Fitting a nanobody to a Roadblock/LAMTOR2 domain

How does a binder cover a surface where oily side chains sit right beside acidic ones? Burying hydrocarbon is favorable, but burying a carboxylate is costly unless something replaces the water around it. That is the problem posed by our target, a Roadblock/LAMTOR2 domain-containing protein from Methanobacteriaceae, whose site is mostly helical and bordered by loops.

The target sequence is: MDKKEINIYLKQLVEGTQSNINGILIIQKNGQIINSVLPDQIDAQKISLFGTILVGSGERACDELNKGKLKQVMVGGDFGKIIFISNGDDEFLGALVPFETNYDDVLIELEIIAALINTLN

The starting nanobody is: QVQLVESGGGSVQAGGSLRLSCVASGDTSSIQTVGWFRQAPGKEREGVAALFPIVGKTYYADSVKGRFTVSLDNAKNTVYLQMNSLKPEDTALYYCAASTRLSLYSFLRNNIDYWGQGTQVTVSA

Modelled complex:
Amino acid sequence: MDKKEINIYLKQLVEGTQSNINGILIIQKNGQIINSVLPDQIDAQKISLFGTILVGSGERACDELNKGKLKQVMVGGDFGKIIFISNGDDEFLGALVPFETNYDDVLIELEIIAALINTLN
Amino acid sequence: QVQLVESGGGSVQAGGSLRLSCVASGDTSSIQTVGWFRQAPGKEREGVAALFPIVGKTYYADSVKGRFTVSLDNAKNTVYLQMNSLKPEDTALYYCAASTRLSLYSFLRNNIDYWGQGTQVTVSA
């Protein structure tokens, strides 16, 4: 699946009436955004910046505290959550979700996306 | 077209185990998600477990996590649901389901292309 096909899948997921995901990004750890589907008012570059900092800090914390490789970072606000998951050494995925969303279900969906990327690349 | 045929339902006492089977036949090449739903009397059909073969991921409803296991035997085109530590609230008609979409949320919202006929599971106290 190339970048265009992945973006079509992400768009269907975010824009589907059955989804609990309001936005998705695929980001390289150098900050480059590979794919994004976001609400119009959301600046993808800001999410990439925040994600790079949070994932990098989480990686260091896991290493320093002997927790292994970073699996996920979640930041919760009053009106929603931002979830990042690692995808290999070079990428991470980000999702914007409602505050009441089932966290485990979102992780499964992000893991499906990650597996799609890794299978096709 | 795909046909799904369930088997393995029955009656068991609480704490017992059952293994459901679902044999798929026809042109299964477009199937991206397989899994199990259940419907108790008077309730809506709900997703129980899903397996995403191409990406190797599984999903379980909270009510069955740790007790149920979904698996696939590609050689037999058969999807299994191993049900352990069964409870009376697991009593339901269990349906095999298959979808051409690769999405957990689509699957859970009953966006399903193929259904089996259902097999009854009854768990007595």
């Amino acid at each position: 699946m190339d970048k265009k096909e992945i973006n079509i899948y992400l768009k269907q997921l975010v824009e589907g009436t059955q989804s609990n995901i309001n936005g998705i990004l695929i980001i390289q750890k150098n900050g480059q955004i590979i794919n994004s589907v976001l609400p119009d008012q959301i600046d993808a570059q800001k999410i990439s910046l925040f994600g790079t900092i949070l994932v990098g800090s989480g990686e260091r914390a896991c290493d320093e505290l002997n927790k292994g490789k970073l699996k996920q970072v979640m930041v919760g606000g009053d009106f929603g959550k931002i979830i990042f998951i690692s995808n290999g050494d070079d990428e991470f995925l980000g999702a914007l979700v409602p505050f009441e969303t089932n966290y485990d279900d979102v992780l499964i969906e992000l893991e499906i996306i990650a597996a799609l990327i890794n299978t096709l690349n | 077209q795909v046909q799904l045929v369930e088997s393995g339902g029955g009656s068991v006492q609480a704490g017992g185990s059952l293994r459901l089977s679902c044999v798929a036949s026809g042109d299964t090449s477009s199937i991206q998600t397989v899994g199990w739903f259940r419907q108790a009397p008077g309730k809506e059909r709900e997703g129980v477990a899903a397996l995403f073969p191409i990406v190797g991921k599984t999903y379980y409803a909270d009510s069955v996590k740790g007790r149920f296991t979904v698996s696939l035997d590609n050689a037999k085109n058969t999807v299994y649901l191993q049900m352990n530590s069964l409870k009376p609230e697991d009593t339901a008609l269990y349906y095999c389901a298959a979808s051409t979409r690769l999405s957990l949320y689509s699957f859970l919202r009953n966006n399903i292309d193929y259904w089996g006929q259902g097999t009854q599971v009854t768990v007595s106290a």

Every structure and every effect on binding described here comes from computation, and none has been measured. Residues are numbered sequentially along each chain, without an antibody numbering scheme.

At the start, the nanobody's CDR2 lies against a target helix, with F52, V55 and K57 gathered around the target's I112. From CDR3, L102 rests on the target's I112 and L116, while the S103 side chain and the backbones of L104 and Y105 hydrogen bond to the target's E109. Each trial makes one swap in the nanobody and is compared with the working design, the best version so far.

The first trial, L104F, leaves predicted binding essentially unchanged. This CDR3 leucine lies against the target's D105 and I108. Phenylalanine keeps those contacts and the backbone hydrogen bond to E109, and it also leans on E109. There seems to be room for a ring but no reward for it, so leucine stays.

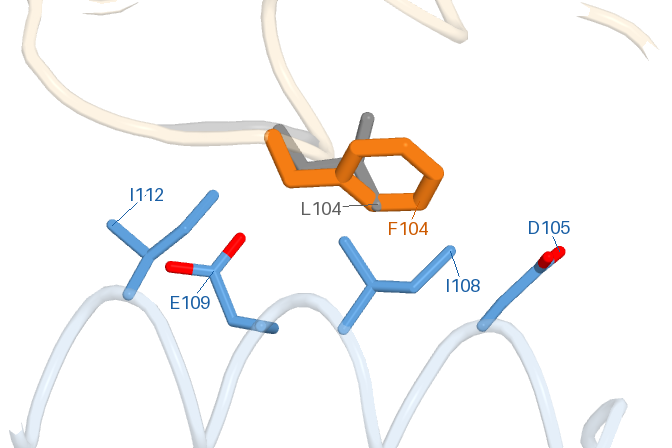
L104F beside the target's D105, I108, E109 and I112, with the old side chain in gray, the new one in orange and target residues in blue. Dashes in these pictures mark polar contacts in a single prediction; the description keeps to bonds found in a majority of the models.

At the same position, L104T is a predicted loss. The complex can no longer be modelled with confidence, so we have no new contacts to read. Threonine is shorter and more polar than leucine, and it probably covers the target's I108 less well.

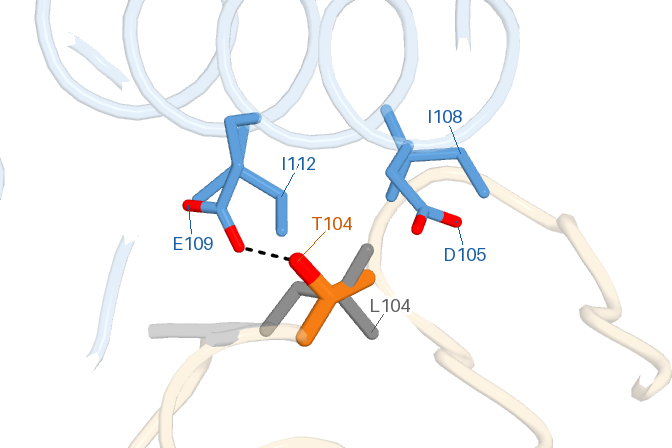
L104T, shown with the target's D105, I108, E109 and I112.

Moving to CDR2, F52L underperforms badly in silico. The phenylalanine sits against the target's I112, and with leucine no reliable binding arrangement emerges. Both residues are hydrophobic, which suggests that the size or flat shape of the ring matters too.

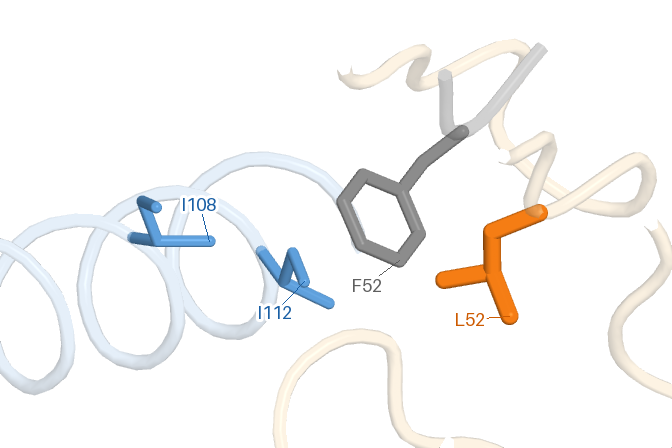
F52L near the target's I108 and I112.

Y59D, also in CDR2, is expected to hurt. The tyrosine only grazes the target's D105 and I108, yet replacing it leaves the nanobody's placement uncertain. Aspartate removes a ring and brings a negative charge toward an acidic surface, and either could be responsible.

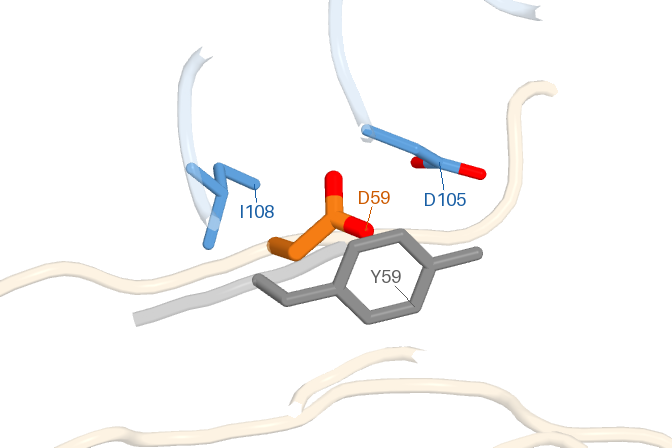
Y59D alongside the target's D105 and I108.

Y59G brings a predicted loss as well, again without a trustworthy model of the complex. Glycine carries no charge, so repulsion cannot be the whole story at this position. The ring may contribute more than its light contact implies, perhaps by supporting neighboring nanobody residues.

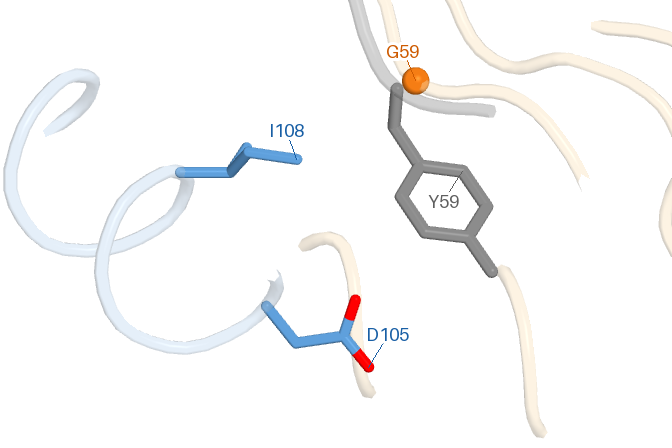
Y59G, with the target's D105 and I108 drawn.

With Y59F, the computed result is about level with the working design. Phenylalanine settles against the target's I108, while the nanobody's K57 loses touch with the target's E111. Together, these swaps suggest that the ring is useful and its hydroxyl dispensable. The working design keeps tyrosine.

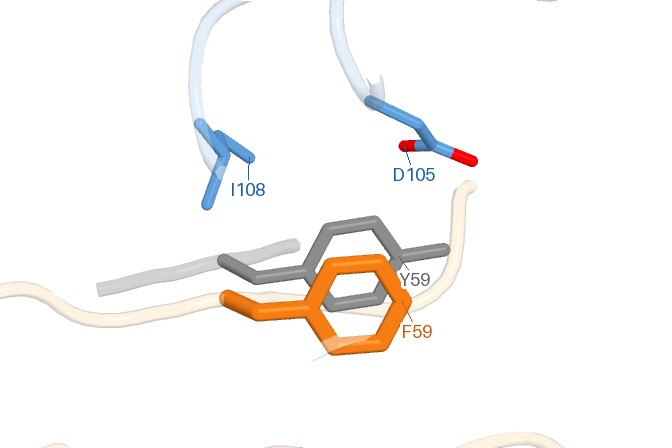
Y59F next to the target's D105 and I108.

Next, I54L gives a predicted gain. This CDR2 isoleucine just brushes the target's T119, and leucine brushes both T119 and L116. Moving the branch one carbon outward may suit the nonpolar edge of the helix, although contacts this faint explain little. L54 joins the working design.

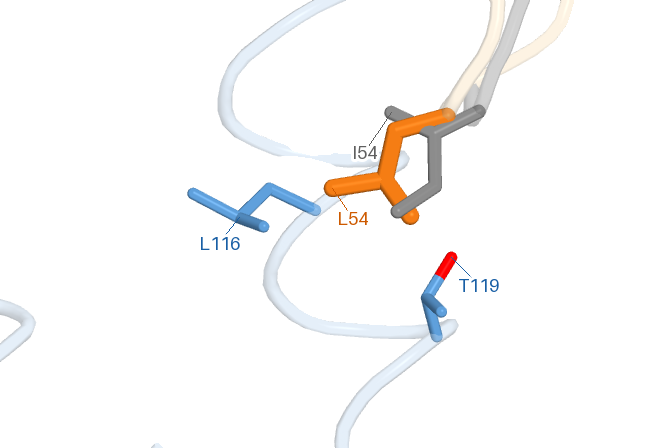
I54L by the target's L116 and T119.

Back in CDR3, S103T is expected to hurt severely. Serine hydrogen bonds to the target's E109, and threonine could in principle do the same, but it yields no dependable model of the complex. A plausible reading is that the added methyl group crowds a tight spot or turns the hydroxyl away from its partner.

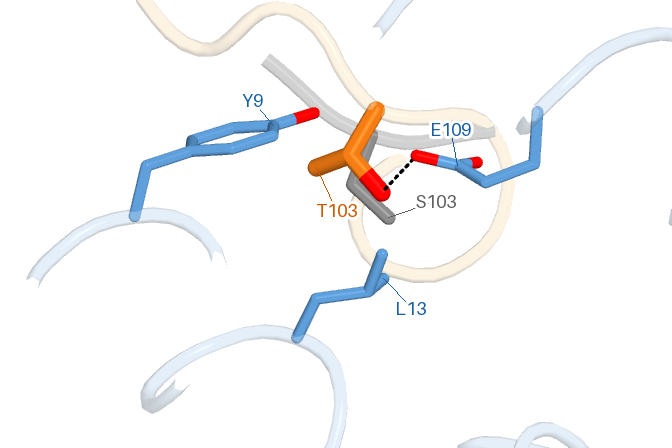
S103T among the target's Y9, L13 and E109.

F52M produces a large predicted loss. Where phenylalanine rests on the target's I112, methionine leaves the binding arrangement unresolved. Neither a branched nor a flexible hydrophobic chain has stood in for the ring, so a broad, rigid face appears to be what suits this spot.

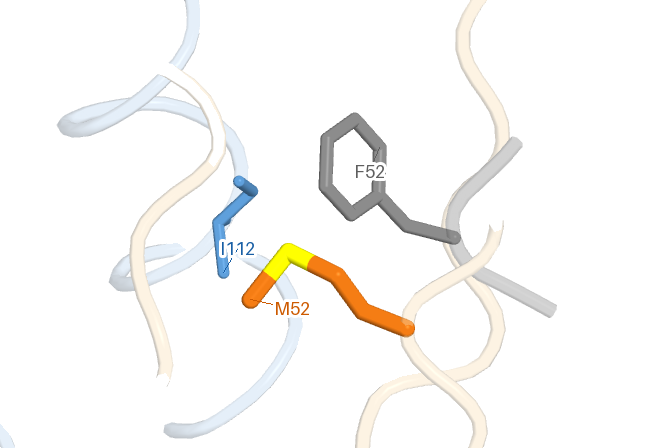
F52M and the target's I112.

L104Q falls far short of the working design in silico. Leucine's fit against the target's D105 and I108 gives way to a complex too uncertain to interpret. Glutamine is long enough to reach, so the likely trouble is a polar amide where hydrocarbon used to be.

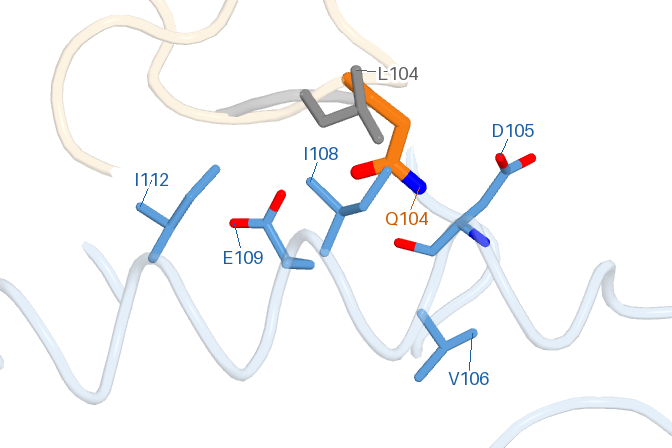
L104Q with the target's D105, V106, I108, E109 and I112.

Y105F outperforms the working design by a wide margin in silico. In the current model, this CDR3 tyrosine nestles among the target's N20, I21, D105, V106 and E109, and hydrogen bonds to the backbone of V106. Phenylalanine gives up that bond, but it keeps those neighbors and its own backbone bond to E109, and adds contact with T17 and T101.

Why might losing a hydrogen bond be favorable? A buried hydroxyl must shed its water and meet its partner at the right angle, which can hold a ring away from its best fit. The bare ring seems to seat more fully between the target's helix and loops. F105 is carried forward.

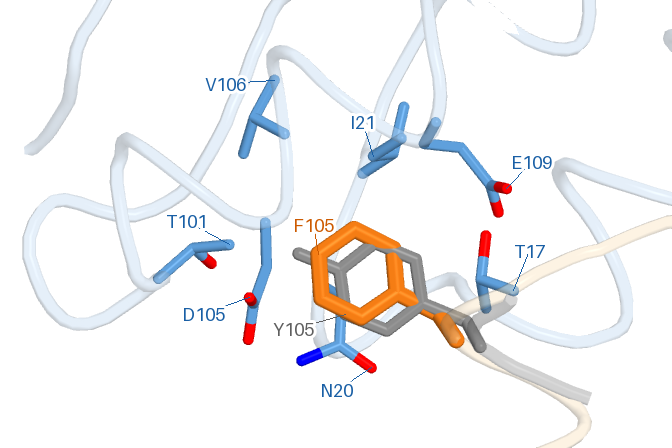
Y105F amid the target's T17, N20, I21, T101, D105, V106 and E109.

For L102Y, the predicted loss is large. Like the leucine it replaces in CDR3, tyrosine touches the target's Y9, I112 and L116 and makes a backbone hydrogen bond to Y9. Elsewhere, the nanobody's K57 gains a salt bridge with the target's E111, and its V55 loses contact with the target's L116. The bulkier ring may nudge CDR2 aside, but the contacts do not account for so large an effect.

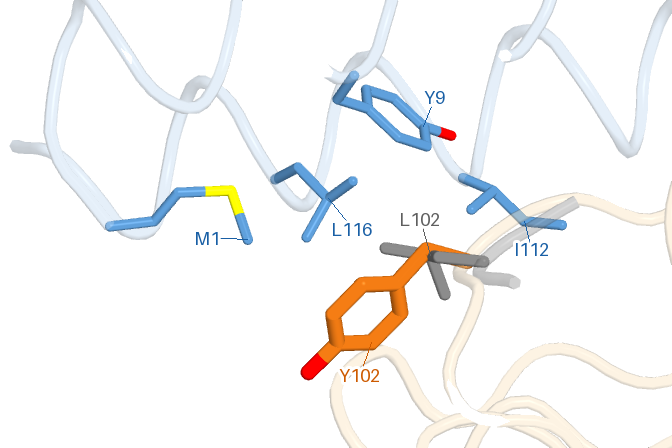
L102Y, shown with the target's M1, Y9, I112 and L116.

L104S underperforms heavily in silico and gives no credible bound structure. Serine is probably too small and polar to replace leucine against the target's D105 and I108. All the residues tried here have the backbone group needed to bond to E109, yet only leucine and phenylalanine sustain the predicted fit, which points to nonpolar bulk as the requirement.

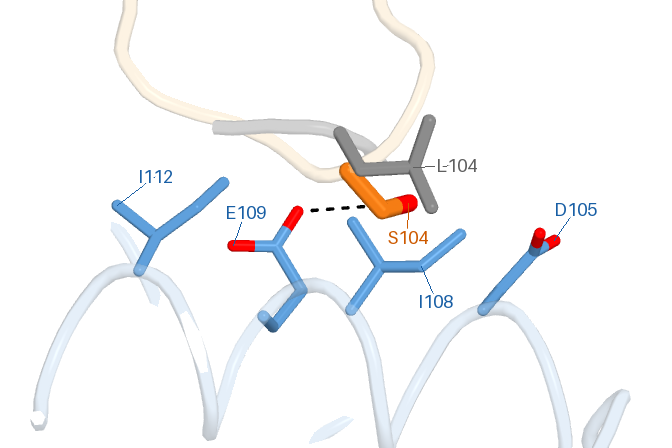
L104S near the target's D105, I108, E109 and I112.

In CDR2, K57I is expected to help. Lysine lies against the target's E111 and I112, and isoleucine touches the same residues. A lysine beside a glutamate looks attractive, but in the working design they form no salt bridge. Isoleucine plausibly supplies the hydrocarbon contact with less flexibility to lose and no charge to strip of water. I57 enters the working design.

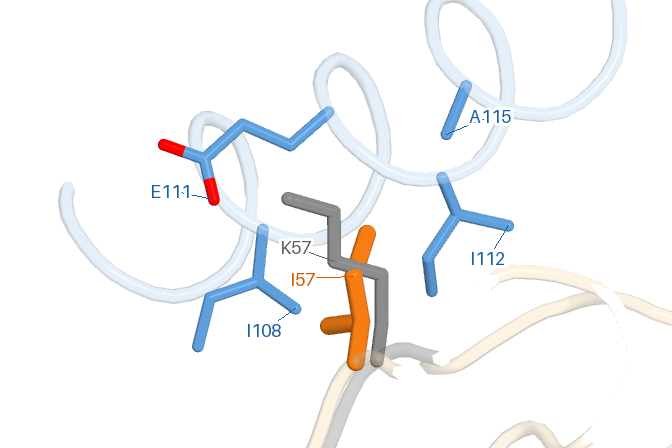
K57I against the target's I108, E111, I112 and A115.

F105Y, which restores the hydroxyl, results in a predicted loss. The hydrogen bond to the target's V106 backbone returns, but contact with T17 and T101 disappears, as does the backbone bond to E109. The nanobody's S103 parts from the target's L13, and its R109 shifts from the target's S19 to Q18. This supports the idea that the hydroxyl disturbs how CDR3 sits, and phenylalanine remains.

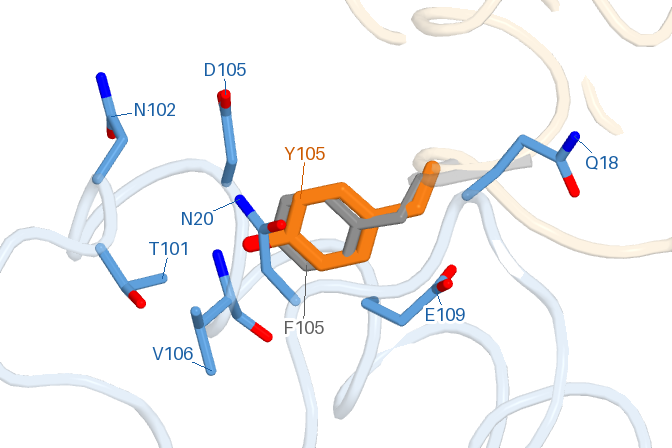
F105Y with the target's Q18, N20, T101, N102, D105, V106 and E109.

The best design overall combines I54L, K57I and Y105F. It far outperforms the starting nanobody in silico, and its interface is modelled with confidence.

Its sequence is: QVQLVESGGGSVQAGGSLRLSCVASGDTSSIQTVGWFRQAPGKEREGVAALFPLVGITYYADSVKGRFTVSLDNAKNTVYLQMNSLKPEDTALYYCAASTRLSLFSFLRNNIDYWGQGTQVTVSA

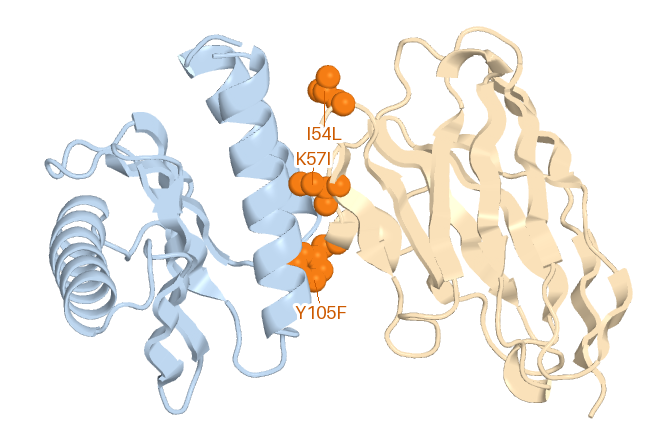
The whole final complex, with the target in pale blue, the nanobody in pale orange and the side chains that differ from the start as orange spheres.

So what does this target want? Along the helix bearing its I108, I112 and L116, the predictions favor well-shaped nonpolar cover. On the nanobody, that means phenylalanine at 52, leucine at 102, leucine or phenylalanine at 104, and an aromatic ring at 59. Leucine at 54 and isoleucine at 57 are preferred on either side of V55, which touches the target's A115 and L116. In the pocket lined by the target's T17, I21 and V106, the predictions favor phenylalanine at 105.

The modelled polar anchors are the nanobody's S103 and the backbones of 104 and 105, all bonded to the target's E109, and the backbone of 102, bonded to the target's Y9. The nanobody's R109 also bonds to the target's G16, S19 and N20, though no swap tests it.

The predictions argue against small or polar residues at 104, removing the ring at 52 or 59, threonine at 103, and tyrosine at 102 or 105. They favor keeping the hydrogen bonds around the target's E109 and surrounding them with closely fitting hydrocarbon, even where a polar group could find a partner.